Q: The target is a CRM domain-containing protein from Gammaproteobacteria, with this sequence: MSNKTLNNAKIKFLKGIGHRLNPVVIIGGHGITDNVIEEVNRALNDHELIKVKIPQGSKAERDAINQAISEATGSTIITSIGRIVLLLRHNPDANPKLSNLVRFGD

The starting nanobody, numbered sequentially along its chain, is: QVQLVESGGGLVQPGRSLRLSCAASGYTLSRGLTAWYRQAPGKQRELVASITKRGTTTYADSVKGRFTISRDNGKNTVYLQMNSLKPEDTAVYYCNVKFKDYWGQGTQVTVSS

Co-folded model of the target and the binder:
């Protein structure tokens, strides 16, 4: 599945899975550190589709944070609502018991 | 030890321009996101502009088309070019890296006739 081509139906499907997920990474006052990026990368490797909780802020600030995380991790932003961003990065070697695309997909 | 020094503020008339600088030591600005924030008296600190590691920029709606963020990697400095300044741009301006909850003294910009 190509990470670079997402049609509306695929986005809706991923959002549907996203509704069932809890944030697995929380970004706090230390900001977007190397350790935070490493944690996001590990979560993406395991789960392929994850939620990240970002600090409170304006829409512009949240967009800037989301873009920075997406660039640093090579992930695709599926949607963002408030302090939550849904990120996708395929891993063909992901454990099917951990992948949210497998666990909740059809 | 990371240190960020904001400079370039001052008192200017409406419609004029200023360029703010954020010089860093102990940290390479091109390795991550740098942002400009501002805080006016009695108001919350707000994002003005940001630039990512790859150069992607974000602007608050209130400054789009008037302000430009840029980075000079050779000087380890991030700039905020502020054109067509308005009295509502009056604030202390701060630079910030990686959205860390850490703030220096900032640089005062005052736009008044």
């Amino acid at each position: 599945m190509s990470n670079k081509t997402l049609n509306n139906a695929k986005i809706k499907f991923l959002k549907g899975i996203g509704h069932r997920l809890n944030p697995v990474v929380i970004i706090g006052g230390h900001g977007i550190t190397d350790n935070v990026i490493e944690e996001v990368n590990r979560a993406l490797n395991d789960h392929e589709l994850i939620k990240v909780k970002i600090p409170q802020g304006s829409k512009a600030e949240r967009d800037a944070i989301n873009q920075a995380i997406s660039e640093a991790t090579g992930s695709t932003i599926i949607t963002s609502i408030g302090r939550i961003v849904l990120l996708l990065r395929h891993n063909p070697d992901a454990n099917p018991k951990l992948s949210n695309l497998v666990r909740f997909g059809d | 030890q990371v240190q960020l020094v904001e400079s370039g503020g001052g008192l200017v008339q409406p419609g004029r321009s200023l360029r703010l600088s954020c010089a860093a030591s102990g940290y390479t600005l091109s390795r991550g996101l740098t942002a400009w924030y501002r805080q006016a008296p009695g108001k919350q600190r707000e994002l003005v502009a940001s630039i990512t590691k790859r150069g992607t920029t974000t602007y608050a709606d209130s400054v789009k088309g008037r302000f430009t963020i840029s980075r000079d990697n050779g000087k380890n400095t991030v700039y905020l070019q502020m054109n067509s300044l308005k009295p509502e741009d009056t604030a202390v301006y701060y630079c910030n890296v990686k959205f860390k909850d850490y703030w220096g003294q900032g640089t005062q910009v005052t736009v008044s006739s």

A: All structures and binding outcomes here are predictions, with no affinity measurements behind them.

Q: The first step pairs the nanobody mutations Leu33Phe in CDR1 and Thr58Ser in CDR2. What happens?

A: The pair is predicted to be strongly deleterious and is dropped. Phe33 adds the target's Ala64 to leucine's contact with Ala68, but Ser58 loses threonine's packing against Ala60 and Ala64. The binder's Lys98 gains a salt bridge to Asp34, while its Asp101 leaves Gly29.

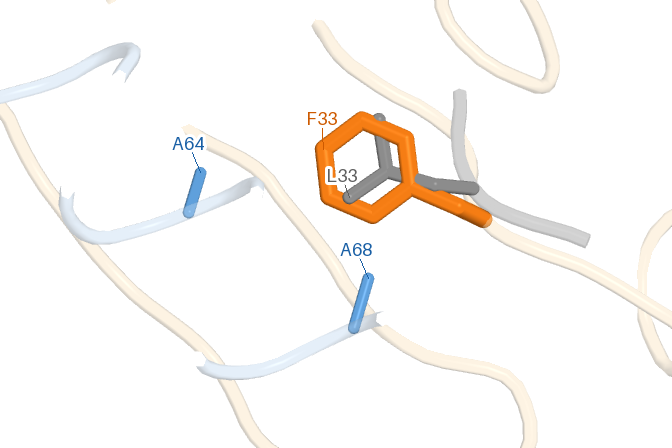
Leu33Phe beside target Ala64 and Ala68, with the old side chain gray, the new one orange and target residues blue. The close-ups each come from a single predicted structure, whose polar contacts are dashed; the description keeps to bonds found in a majority of the models.

Q: What about Ser50Pro in CDR2?

A: The calculation heavily disfavors it. Proline presses on the target's Ala64, which serine only grazes, but the binder's Thr58 and Phe99 lose that alanine, and Lys98 loses its backbone hydrogen bond to target Ile32. The rigid ring may shift the fit.

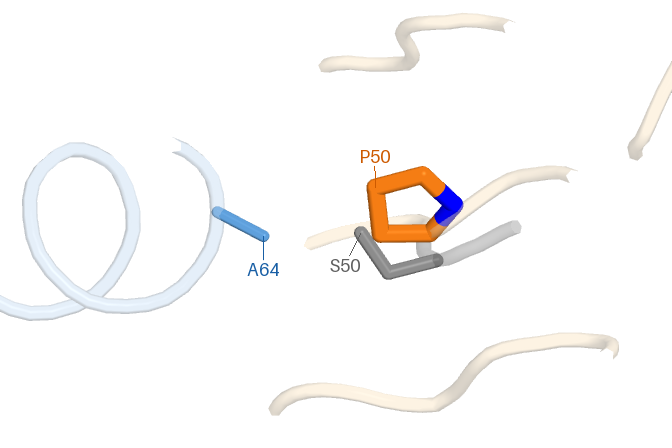
Ser50Pro beside target Ala64.

Q: And Thr52Val, also in CDR2?

A: The predicted effect is negative. Valine has threonine's shape and packs against target Ala68 and Glu71, but lacks the hydroxyl that bonds to Glu71. The binder's Thr56 loses its bond there too, suggesting that this carboxylate needs hydrogen-bond donors.

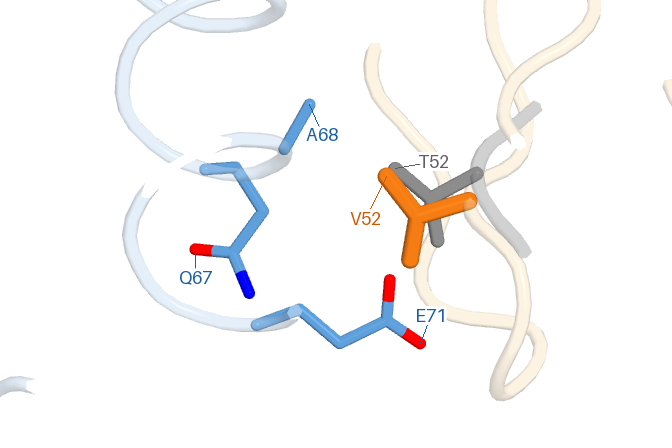
Thr52Val with target Gln67, Ala68 and Glu71.

Q: How do Lys53Gly in CDR2 and Lys100Arg in CDR3 fare together?

A: They are predicted to be neutral, so the parent sequence stays. Position 53 hardly reaches target Glu71 either way, and Arg100 only brushes His30, where lysine packs. Neither lysine seems essential.

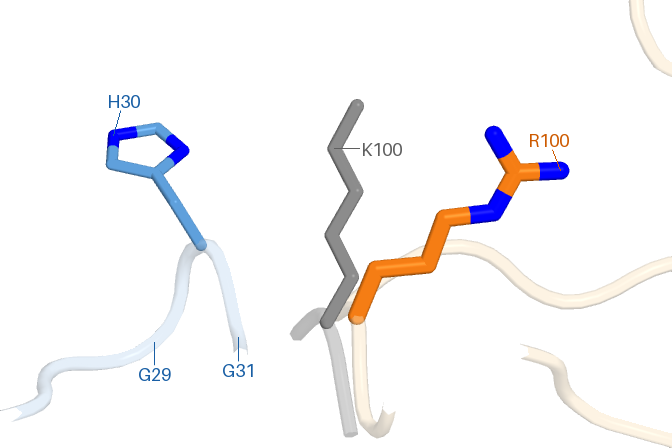
Lys100Arg near target Gly29, His30 and Gly31.

Q: What of Phe99Met with Lys100Ser, both in CDR3?

A: This is a better predicted binder and becomes the parent sequence. Phe99 touches target Ile32, Glu61, Ala64 and Ile65; Met99 keeps only Ile65, and Ser100 gives up the packing on His30. The binder's Thr52 gains Gln67, while Thr58 loses Ala64. Flexible methionine may let the surfaces settle together, though this step cannot separate the two mutations.

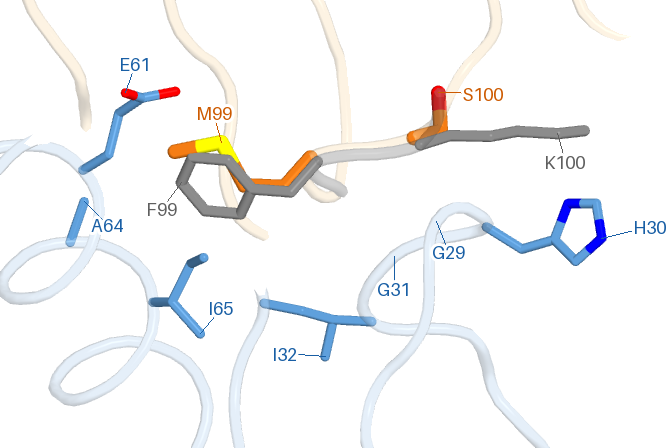
Phe99Met and Lys100Ser with target residues including His30, Ile32 and Ile65.

Q: What does Ser50Leu do?

A: Its predicted effect is strongly negative. Leucine packs against target Ala64, but the binder's Leu33 loses Ala64 and Ala68, and Thr52 loses Gln67. Bulk here probably pushes the neighbors off the helix.

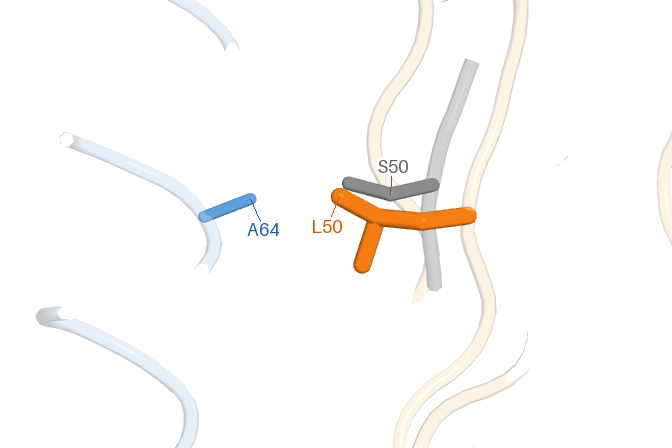
Ser50Leu beside target Ala64.

Q: And Thr58Tyr with Ser100Gln?

A: The calculation disfavors the pair. Position 58 trades target Ala60 for Asp63, Ala64 and Gln67, and Gln100 reaches His30, while the binder's Asp101 stops packing on Gly29. The added contacts do not explain the decline.

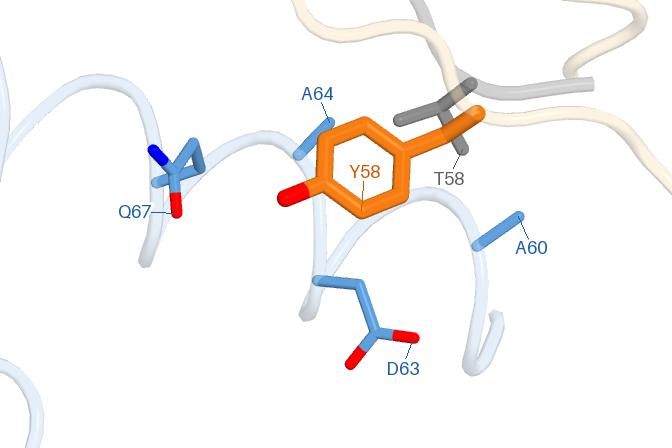
Thr58Tyr with target Ala60, Asp63, Ala64 and Gln67.

Q: What comes of Thr52Leu with Arg54Tyr in CDR2?

A: The result is a poorer predicted binder. Leu52 still lies against target Gln67 and Glu71 but cannot hydrogen-bond with its side chain. Tyr54 scarcely meets Glu71, losing arginine's packing, backbone hydrogen bond and positive charge. The acidic patch is probably left short of partners.

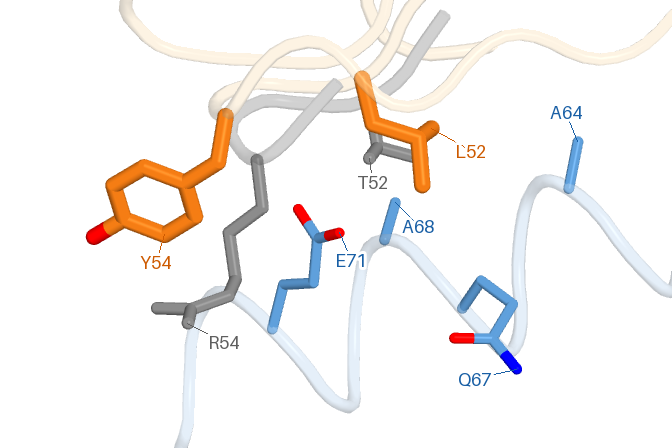
Thr52Leu and Arg54Tyr with target Ala64, Gln67, Ala68 and Glu71.

Q: How about Leu33Phe with Ser50Thr?

A: Together they are predicted to be highly deleterious. Phe33 touches target Ala64 and Ala68 as leucine does, and Thr50 only skims Ala64, like serine. Yet the binder's Thr52 and Thr56 lose Gln67, and Arg54 loses its bond to Glu71, perhaps through crowding.

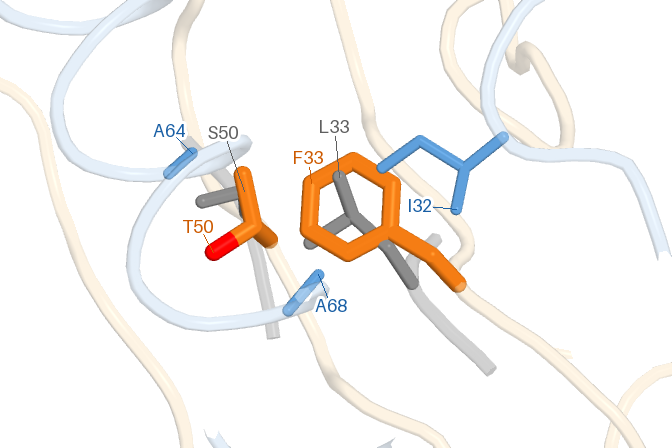
Leu33Phe and Ser50Thr with target Ile32, Ala64 and Ala68.

Q: What does Lys98Phe in CDR3 bring?

A: It is strongly disfavored by the calculation. The backbone bond to target Ile32 survives, and the ring adds the target's Gly31 and Thr33. However, binder Thr52, Arg54 and Thr58 each lose a helix contact, suggesting that the ring tilts the nanobody.

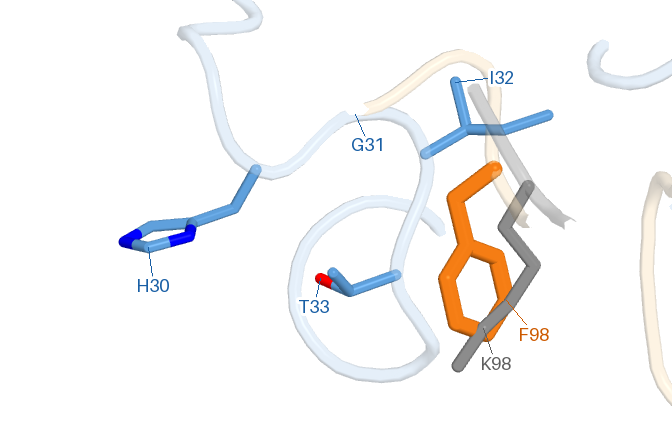
Lys98Phe with target His30, Gly31, Ile32 and Thr33.

Q: And Leu33Ile with Thr52His?

A: The predicted effect is large and negative. The original residues cover target Ala64, Ala68, Gln67 and Glu71, but the variant has no reliable docked position, so its contacts cannot be interpreted.

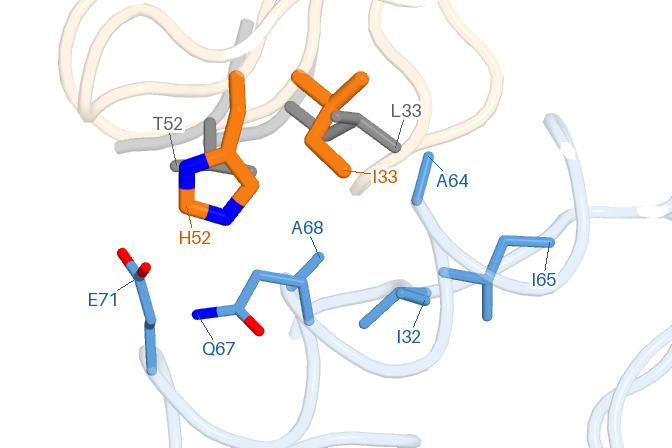
Thr52His and Leu33Ile with target residues including Ala64, Ala68 and Glu71.

Q: What about Met99Trp with Ser100Gln?

A: The pair is predicted to be deleterious. Position 99 moves from target Ile65 to Ile32, and Gln100 finds no lasting partner. The binder's Leu33 loses both alanines and Thr52 loses Gln67, possibly because tryptophan is too bulky.

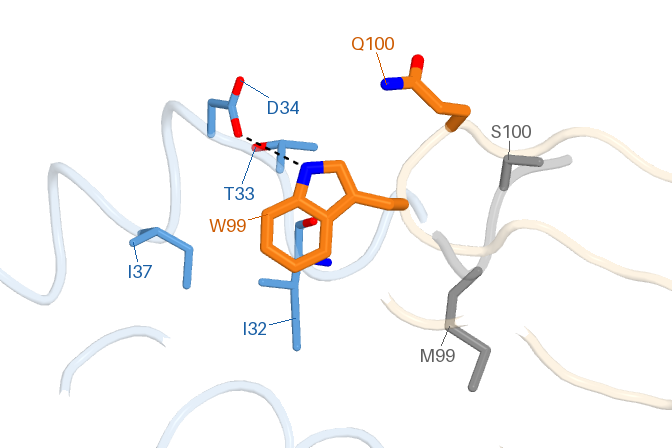
Met99Trp and Ser100Gln, with the old binder laid onto the new pose, near target Ile32, Thr33, Asp34 and Ile37.

Q: How does Lys98Gln fare?

A: It is predicted to be beneficial and joins the parent sequence. Glutamine keeps lysine's packing and backbone bond with target Ile32, and its amide adds another hydrogen bond to that residue's backbone. This plausibly outweighs the binder's Asp101 letting go of Gly29.

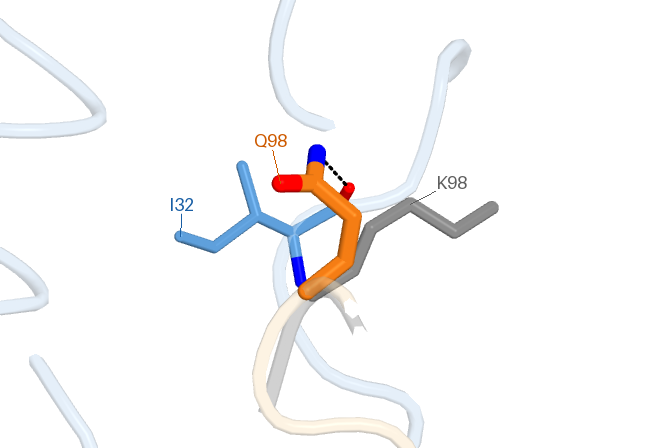
Lys98Gln beside target Ile32.

Q: And Ser50Phe with Asp101His in CDR3?

A: This is a much poorer predicted binder. Phe50 reaches target Ala64 and Gln67, while binder Thr56 loses Gln67 and Glu71 and Thr58 loses Ala60, again suggesting crowding. His101 rests on Gly29, giving up aspartate's hydrogen bond and packing with His30. Either mutation could be responsible.

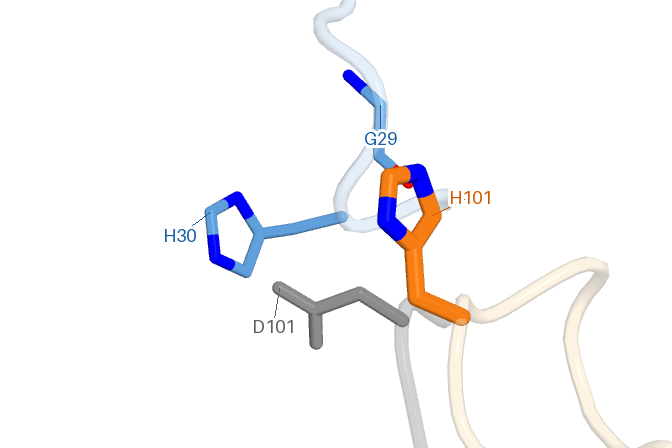
Asp101His with target Gly29 and His30.

Q: What about Thr52Ser with Tyr59Pro in CDR2?

A: The calculation strongly disfavors them. Ser52 keeps the hydrogen bond to target Glu71 but loses threonine's packing there and on Gln67. Pro59 loses a faint contact with Ala60 and may distort the strand, since binder Thr56 and Thr58 also lose their hold.

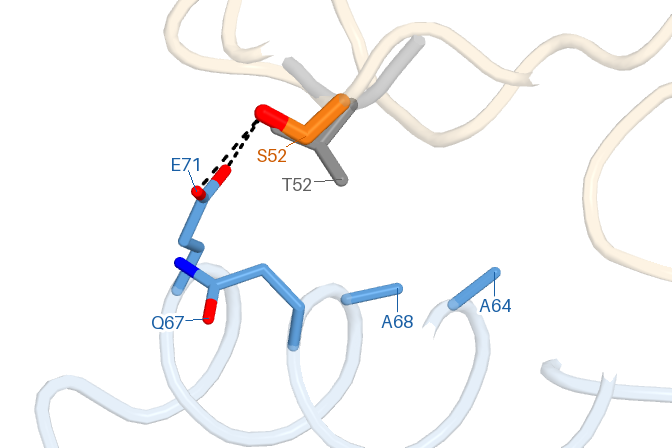
Thr52Ser with target Ala64, Gln67, Ala68 and Glu71.

Q: And Thr52Glu with Thr58Glu?

A: They are predicted to be severely deleterious. The threonines contact target Ala60, Gln67 and Glu71, whereas the variant yields no trustworthy binding arrangement. Repulsion from the target's Asp63 and Glu71 is a plausible cause.

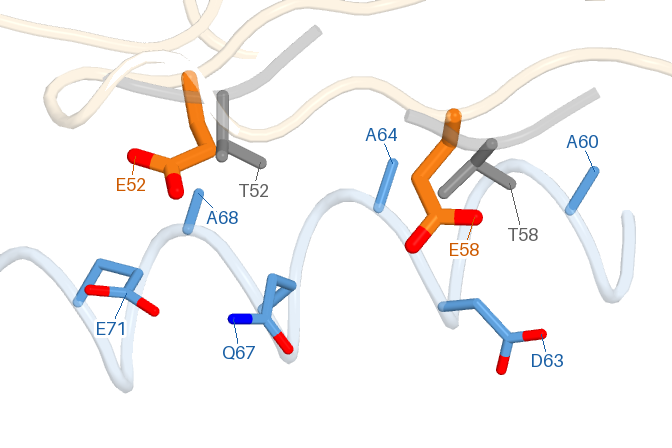
Thr52Glu and Thr58Glu with target residues including Ala60, Asp63 and Glu71.

Q: What does Met99Phe do?

A: Restoring phenylalanine has a negative predicted effect. It keeps target Ile65 and adds Ala64, and the binder's Asp101 regains its backbone bond to Gly29. But binder Leu33 loses Ala64 and Ala68, and Thr52 loses Gln67. Tested alone in this background, methionine is favored, probably because it leaves room for those contacts.

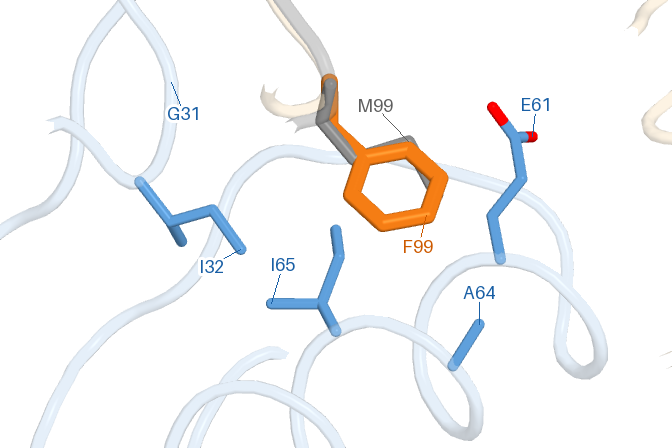
Met99Phe with target Gly31, Ile32, Glu61, Ala64 and Ile65.

Q: Which design comes out best?

A: The one carrying Phe99Met, Lys100Ser and Lys98Gln. It is a far better predicted binder than the start, with a confidently modelled interface: QVQLVESGGGLVQPGRSLRLSCAASGYTLSRGLTAWYRQAPGKQRELVASITKRGTTTYADSVKGRFTISRDNGKNTVYLQMNSLKPEDTAVYYCNVQMSDYWGQGTQVTVSS

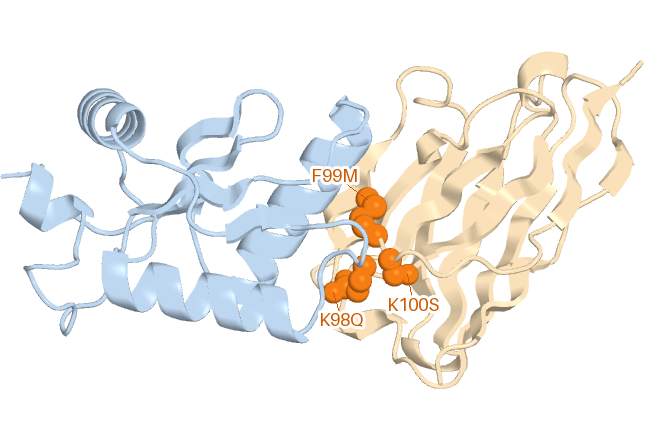
The whole final complex, with the target pale blue, the binder pale orange and side chains that differ from the start as orange spheres.

Q: What does this target want from a binder?

A: Along the target helix, the predictions favor compact nonpolar contacts: binder Leu33 on Ala64 and Ala68, Thr58 on Ala60, and flexible Met99 on Ile65. The target's Glu71 suits donors and positive charge, supplied by Thr52, Thr56 and Arg54, with both threonines also packing on Gln67. Framework Tyr37 bonds to target Glu61 and Leu47 covers Ala60 and Glu61, though neither binder residue is varied.

At the target's loop, they favor polar partners: Gln98 bonding to the backbone of Ile32, and Asp101 to His30. They disfavor aromatic rings at binder positions 98 and 99, anything larger than serine at 50, loss of the hydroxyl at 52, and paired acids at 52 and 58. Extra contact at one position tends to be disfavored when it costs others their hold on the helix.